Shaping a minibinder interface against a bacterial SH3 domain-containing protein

The starting design was an 80-residue minibinder that rested two helices against an SH3 domain-containing protein from Hyphomicrobiales. All structures were modelled, and each verdict on whether binding rose, fell or held steady came from computation, not measurement.

Target sequence, possibly one domain of the full protein: MKFVTLCAAAMLASTLYASGPAAAQALDPWCEQQARLTCGDRDGVLSMTDCSSEPDFWSGIPNECVGDLQTMVEMEREAGVASGSASQPAGTMLGFSYGGILREGPGMDFRRIASLRDGDEIEILEDTGIWFDGYKWFRVATARGTGFHWGGIFCHEGGASVDGILSSCN

Starting binder sequence: MLRFIGNPKNIKFENIRELAISIVEAAGYEPSEIDILISERDGAFELYDEKNKFRIYTKSFKEFLRRSREYLRELLRRLQ

Predicted starting complex, target first:
Amino acid sequence: MKFVTLCAAAMLASTLYASGPAAAQALDPWCEQQARLTCGDRDGVLSMTDCSSEPDFWSGIPNECVGDLQTMVEMEREAGVASGSASQPAGTMLGFSYGGILREGPGMDFRRIASLRDGDEIEILEDTGIWFDGYKWFRVATARGTGFHWGGIFCHEGGASVDGILSSCN
Amino acid sequence: MLRFIGNPKNIKFENIRELAISIVEAAGYEPSEIDILISERDGAFELYDEKNKFRIYTKSFKEFLRRSREYLRELLRRLQ
């Protein structure tokens, strides 16, 4: 669906429509700049989805930008609806949740995606580096969605403790 | 009735509440069927089961999470 057909005020609207695809991504230019600096995409050639896939990306993002960036990434995924079923990449660590809330971003102010159940398996995708009340926020993949889960309410499969996670599952 | 008294903006208390609800629902019960009080005040956590004369009280979030999870799972197992 292209924007050119909506130009009743053609002279100014045409200019806005022609120049607007990147701006129409509804992302504050400052937040886009923070994301591209964090992923190293100085030329602006990566999508926000590709940019966000860099290791430790979310830990480098200002808290006020995380929600908007996650929304942009989801919109990009929806725009690519021809891609097959989502496959979850092999994570660096597996774990189990004791329940709690899966959120759109690494903080209590972010909208909830789902409530996890005690025993739900999770794949721990990213250590955000953001500490809150003794534990860190992690990006996790679960059967109920991919989002952010607080490290105080899940364990990891492994013998050693991991900073910011409640405990090993042992 | 499963009741919660505490600061809803305290992430530790919020997650304790979600854990308790998830355990009760996973066992096939509604929270209204379980007569347990879970509370938080000044960083201390309490679980009280008057019917069975059982109480957990601690300022350790990790200890409370472990003990309350164990207690609720065992309680619900007996009801089944």

On the binder's first helix, Ile11 sat in a largely aromatic patch of the target, while Lys12, Glu14 and Glu18 formed salt bridges with target Asp133, Arg103 and Arg112, respectively. Binder Asn15, Leu19, Ser22 and Ile23 continued this face toward target Asp118. On the second helix, Phe61, Lys62 and Leu65 lay against mostly nonpolar target residues, and Arg69 and Arg73 both paired with target Asp118. This design was the first reference. Each candidate was made from the current reference and compared with it.

The first candidate carried L19M, at a first-helix leucine that touched target Tyr98 and Asp118. It came out far ahead in the prediction and became the reference. Met19 stayed against Tyr98 but no longer touched Asp118. A flexible, unbranched side chain probably fitted the aromatic ring better, while sparing the charged aspartate a greasy neighbor.

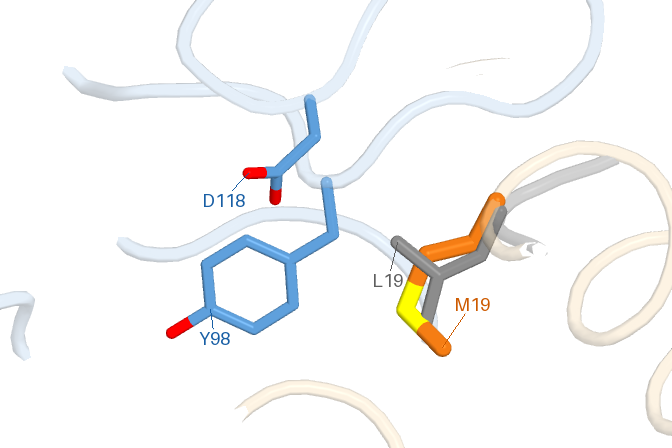
The L19M swap beside target Tyr98 and Asp118, with the old side chain in gray, the new one in orange and target residues in blue. Dashes in these pictures mark polar contacts in a single prediction; the text counts only contacts that most of the models share.

The swap E14M replaced the glutamate that leaned on target Ile101 and paired with target Arg103. It was predicted to diminish binding sharply and was set aside. No reliable bound arrangement emerged, so the new contacts were unknown. Methionine can cover a nonpolar surface but cannot balance an arginine's charge, which suggests that the salt bridge mattered.

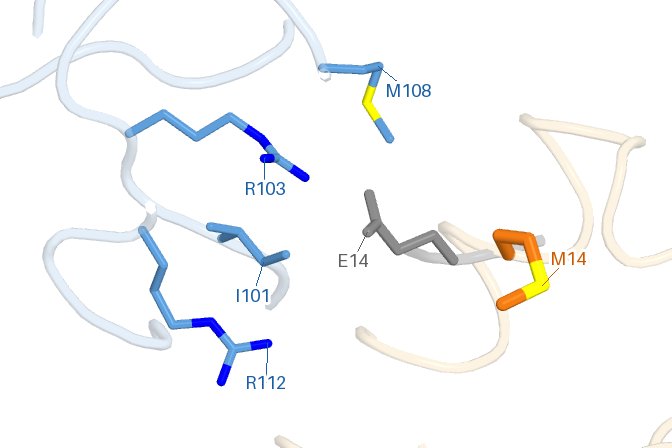
The E14M swap with target Ile101, Arg103, Met108 and Arg112.

Next, I11W altered the isoleucine lodged among target Met108, Phe132, Asp133, Trp137 and Trp150. This candidate scored far below the reference and could not be placed on the target with confidence. Although tryptophan often suits aromatic surroundings, its double ring was probably too large for the space.

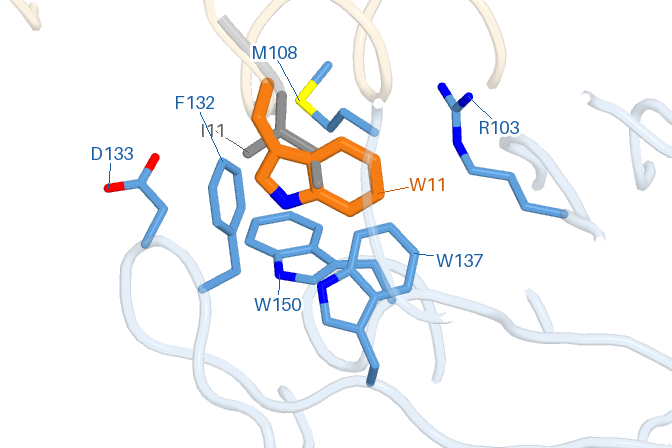
The I11W variant laid onto the reference pose, among target Met108, Phe132, Trp137 and Trp150.

On the second helix, F61V exchanged the phenylalanine that lay against target Tyr135, Trp150 and Gly152. The candidate was predicted to bind much worse, and its position on the target was uncertain. Valine is also hydrophobic, but it presumably lacked the reach and flat face needed to span these residues.

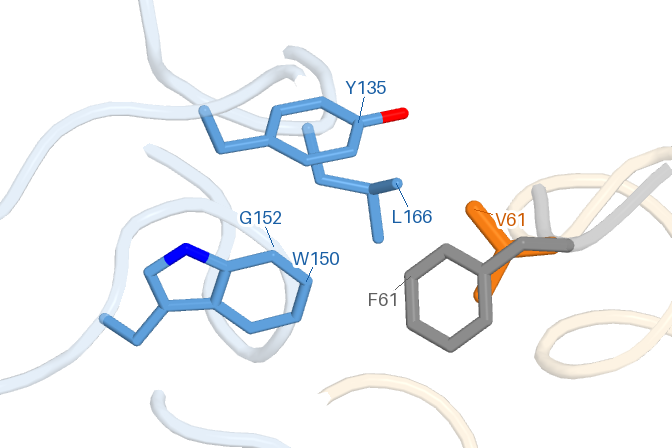
The F61V swap near target Tyr135, Trp150 and Gly152.

With I11K, a lysine took the place of the isoleucine in the target patch around Phe132, Trp137 and Trp150. The swap was predicted to be very harmful and gave no dependable model of the complex. Target Asp133 offered a possible charge partner, but that was unlikely to repay the cost of stripping water from an amino group in such nonpolar surroundings.

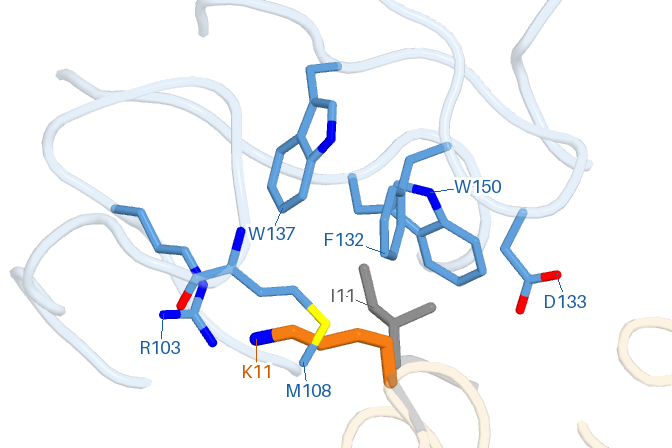
The I11K variant superimposed on the reference pose, with target Phe132, Asp133, Trp137 and Trp150.

The candidate K12H+L65F changed both helices. Binder Lys12 had rested on target Trp150 and paired with Asp133, while binder Leu65 touched target Tyr98, Ile153 and Leu166. The pair came out far behind in the prediction, with no trustworthy pose. A mostly neutral histidine may have lost the salt bridge, or phenylalanine may have crowded the leucine's site, but the two effects could not be separated.

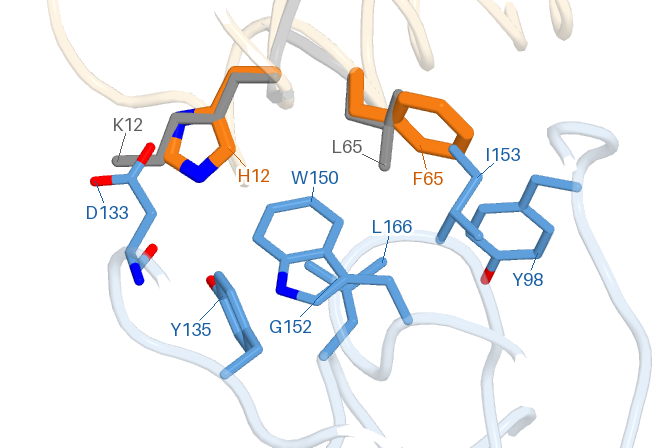
The K12H+L65F variant laid onto the reference pose, with target Tyr98, Asp133, Trp150, Ile153 and Leu166.

In I11M, methionine replaced the isoleucine next to target Met108 and the surrounding aromatic rings. Predicted binding fell steeply, and the binder's placement was unresolved. Since methionine is nonpolar and close to isoleucine in volume, the site seemed to select for shape, favoring a compact, branched side chain.

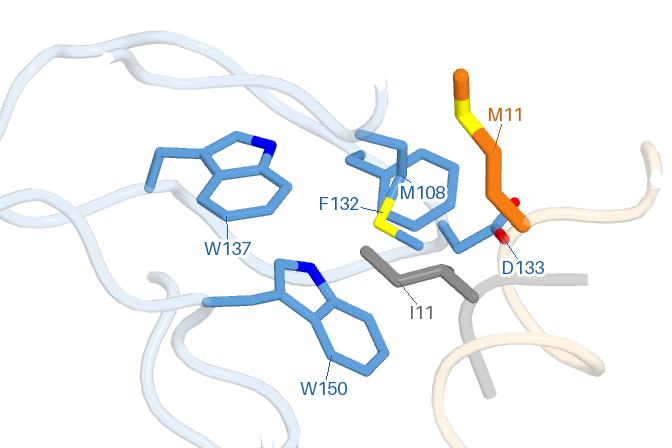
The I11M swap amid target Met108, Phe132, Asp133, Trp137 and Trp150.

The swap K62W involved a second-helix lysine that, in the reference, touched target Leu166 and hydrogen-bonded to its backbone. The candidate scored below the reference and was not kept. Trp62 lay against target Leu166 and Ser167 without the hydrogen bond. The bulky ring may have fitted awkwardly there, gaining too little from its added contact.

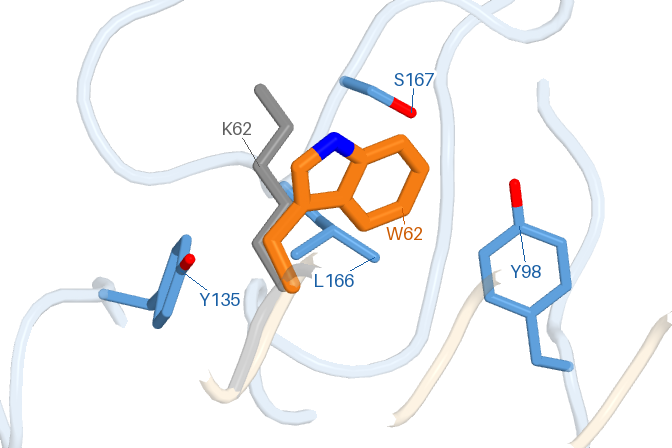
The K62W swap beside target Tyr135, Leu166 and Ser167.

Back on the first helix, N15F replaced an asparagine in contact with target Ile153. It was predicted to bind far worse, and the modelling settled on no convincing complex. A phenyl ring is chemically compatible with isoleucine, so the likelier difficulty was a lack of room between helix and target.

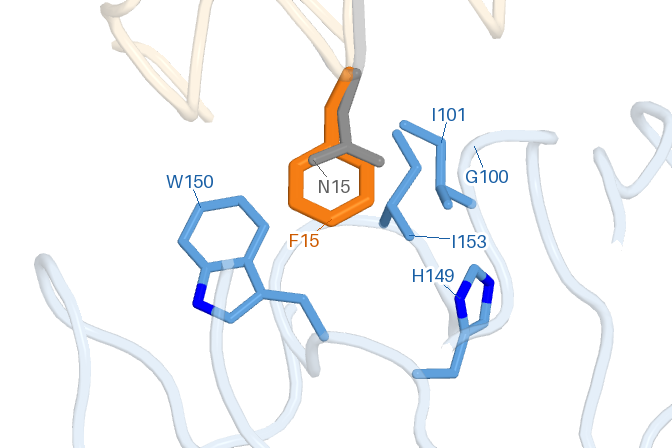
The N15F variant overlaid on the reference pose, near target Gly100, Ile101, Trp150 and Ile153.

The candidate M19E put glutamate in place of the methionine resting on target Tyr98. It fell far behind in the prediction, leaving Met19 in the reference. Its contacts could not be assigned reliably. A carboxylate would be a poor partner for the face of an aromatic ring, and nearby target Asp118 may also have repelled it.

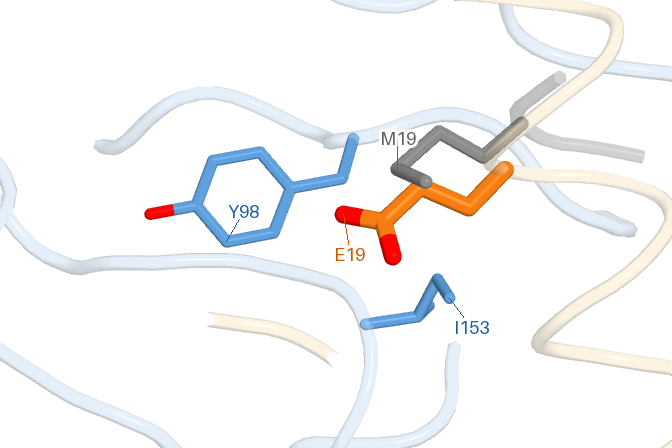
The M19E swap with target Tyr98 and Ile153.

One helical turn farther along, S22E changed the serine that touched target Arg117 and hydrogen-bonded to the backbone of target Asp118. The swap was predicted to diminish binding greatly. Glu22 contacted target Ser115 and formed a salt bridge with Arg117, but the serine's hydrogen bond disappeared, as did the one from binder Lys62 to target Leu166. The longer side chain may have shifted the binder, so that the new salt bridge came at the expense of the wider fit.

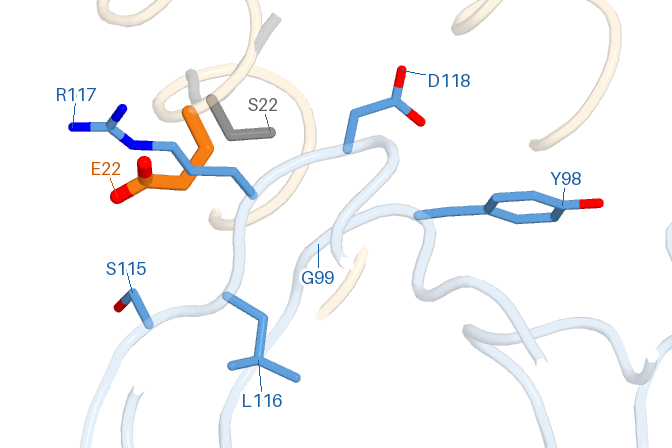
The S22E swap alongside target Ser115, Arg117 and Asp118.

At the same serine, beside target Arg117 and Asp118, S22W introduced a tryptophan. This candidate scored far below the reference and yielded no credible bound structure. Taken with the glutamate result, this suggested that the position needed a small residue able to approach the target backbone.

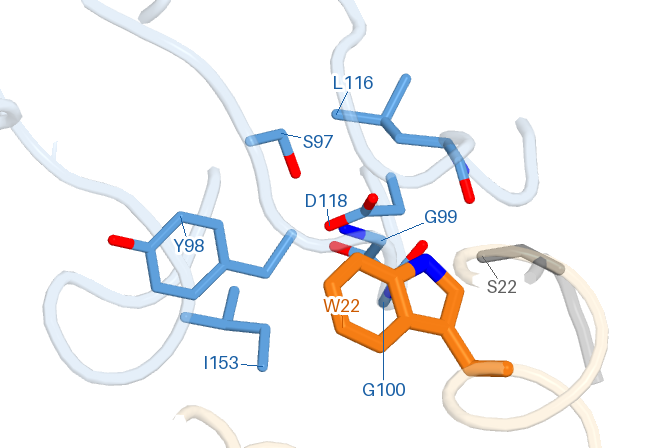
The S22W variant laid onto the reference pose, with target Tyr98, Gly99, Leu116 and Asp118.

The swap F61Y added a hydroxyl to the ring lying against target Tyr135, Trp150 and Gly152. It was predicted to boost binding greatly and joined L19M in the reference. Tyr61 preserved the ring's contacts and gained a hydrogen bond to the backbone of Gly152. The ring, which valine had lacked, probably both filled the site and held the hydroxyl in position for that bond.

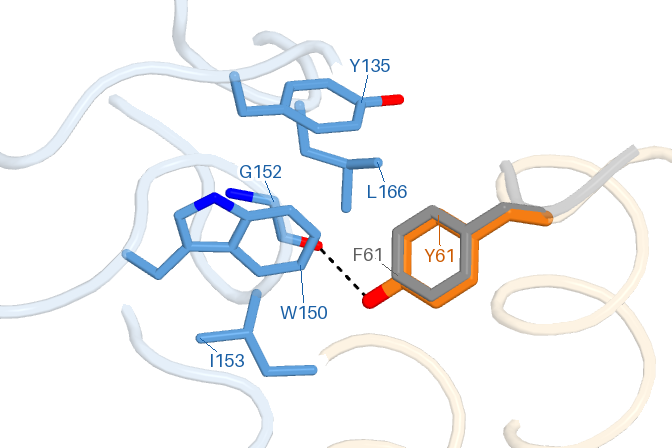
The F61Y swap against target Tyr135, Trp150 and Gly152.

In N15A+Y48I, one swap replaced the asparagine touching target Ile153, and the other replaced a tyrosine on the binder's third strand that had no persistent contact with the target. The candidate came out ahead in the prediction, and both swaps were carried forward. Ala15 still touched Ile153, while Ile48 remained outside the interface. Alanine is small and favors helices, which would suit the tight space inferred from N15F. However, Y48I might have acted through the binder's own fold, and neither swap was tested alone.

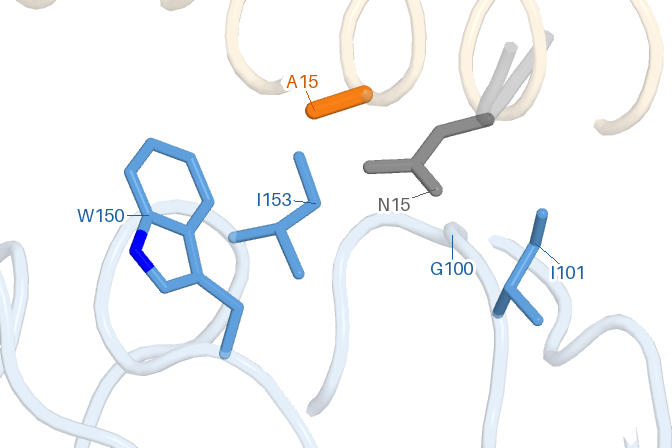
The N15A swap near target Gly100, Ile101, Trp150 and Ile153.

The candidate I11F+M19Y placed aromatic rings where isoleucine had occupied the patch around target Trp137 and methionine had met target Tyr98. Together the swaps were predicted to be very harmful and were dropped. Phe11 retained target Met108, Phe132 and Trp150 but lost Asp133 and Trp137, and Tyr19 only grazed target Tyr98 and Ile153. Between them, binder Glu14 lost target Ile101 and Arg103, and binder Ala15 lost Ile153. One or both rings probably propped the first helix away from the surface.

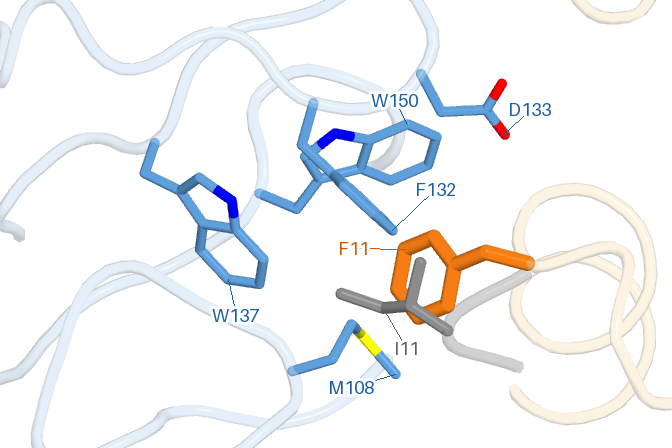
The I11F swap among target Met108, Phe132, Asp133, Trp137 and Trp150.

With K62V, valine replaced the lysine that contacted target Leu166 and bonded to its backbone. The swap was predicted to be harmless, scoring about level with the reference, which therefore kept Lys62. Val62 still touched Leu166 but made no hydrogen bond. That bond was apparently dispensable, making bulk the more plausible explanation for the K62W result.

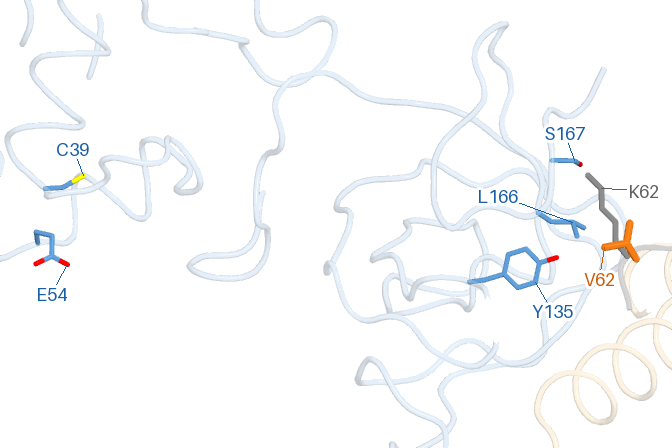
The K62V swap with target Tyr135, Leu166 and Ser167.

The best design of the series was thus N15A+L19M+Y48I+F61Y. It was predicted to bind far better than the starting design, and its interface was modelled with confidence.

Final binder sequence: MLRFIGNPKNIKFEAIREMAISIVEAAGYEPSEIDILISERDGAFELIDEKNKFRIYTKSYKEFLRRSREYLRELLRRLQ

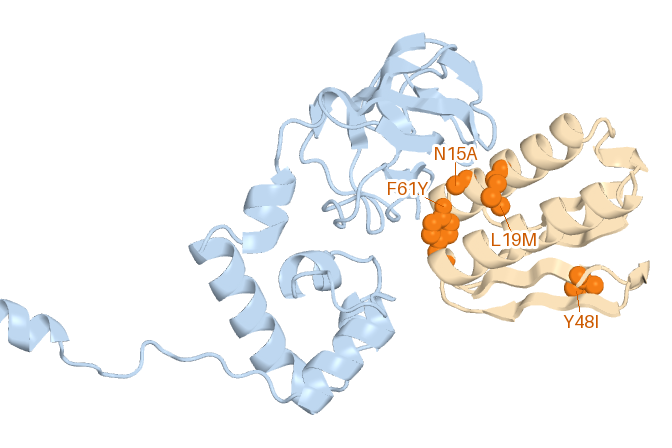
The whole final complex, with the target in pale blue, the binder in pale orange and the side chains that differ from the start as orange spheres.

For this target, the predictions favored two closely seated helices with side chains sized to their sites. On the binder's first helix, they favored isoleucine at position 11 for the patch around target Trp137 and Trp150, glutamate at 14 for target Arg103, methionine at 19 for target Tyr98, and serine at 22 for the backbone of target Asp118. A small residue appeared to suit position 15, although alanine was assessed only together with Y48I. On the second helix, they favored tyrosine at 61, combining aromatic contact with a hydrogen bond to target Gly152, and accepted either lysine or valine at 62. Binder Lys12, Glu18, Ile23, Leu65, Arg69 and Arg73 completed the modelled interface, but none was varied alone.

The predictions disfavored large rings at binder positions 11, 15, 22 and 62, lysine or even methionine at 11, glutamate at 19 or 22, and removal of the charge at 14 or the ring at 61. The largest predicted gains came from modest swaps that kept a residue's main contact and refined its fit.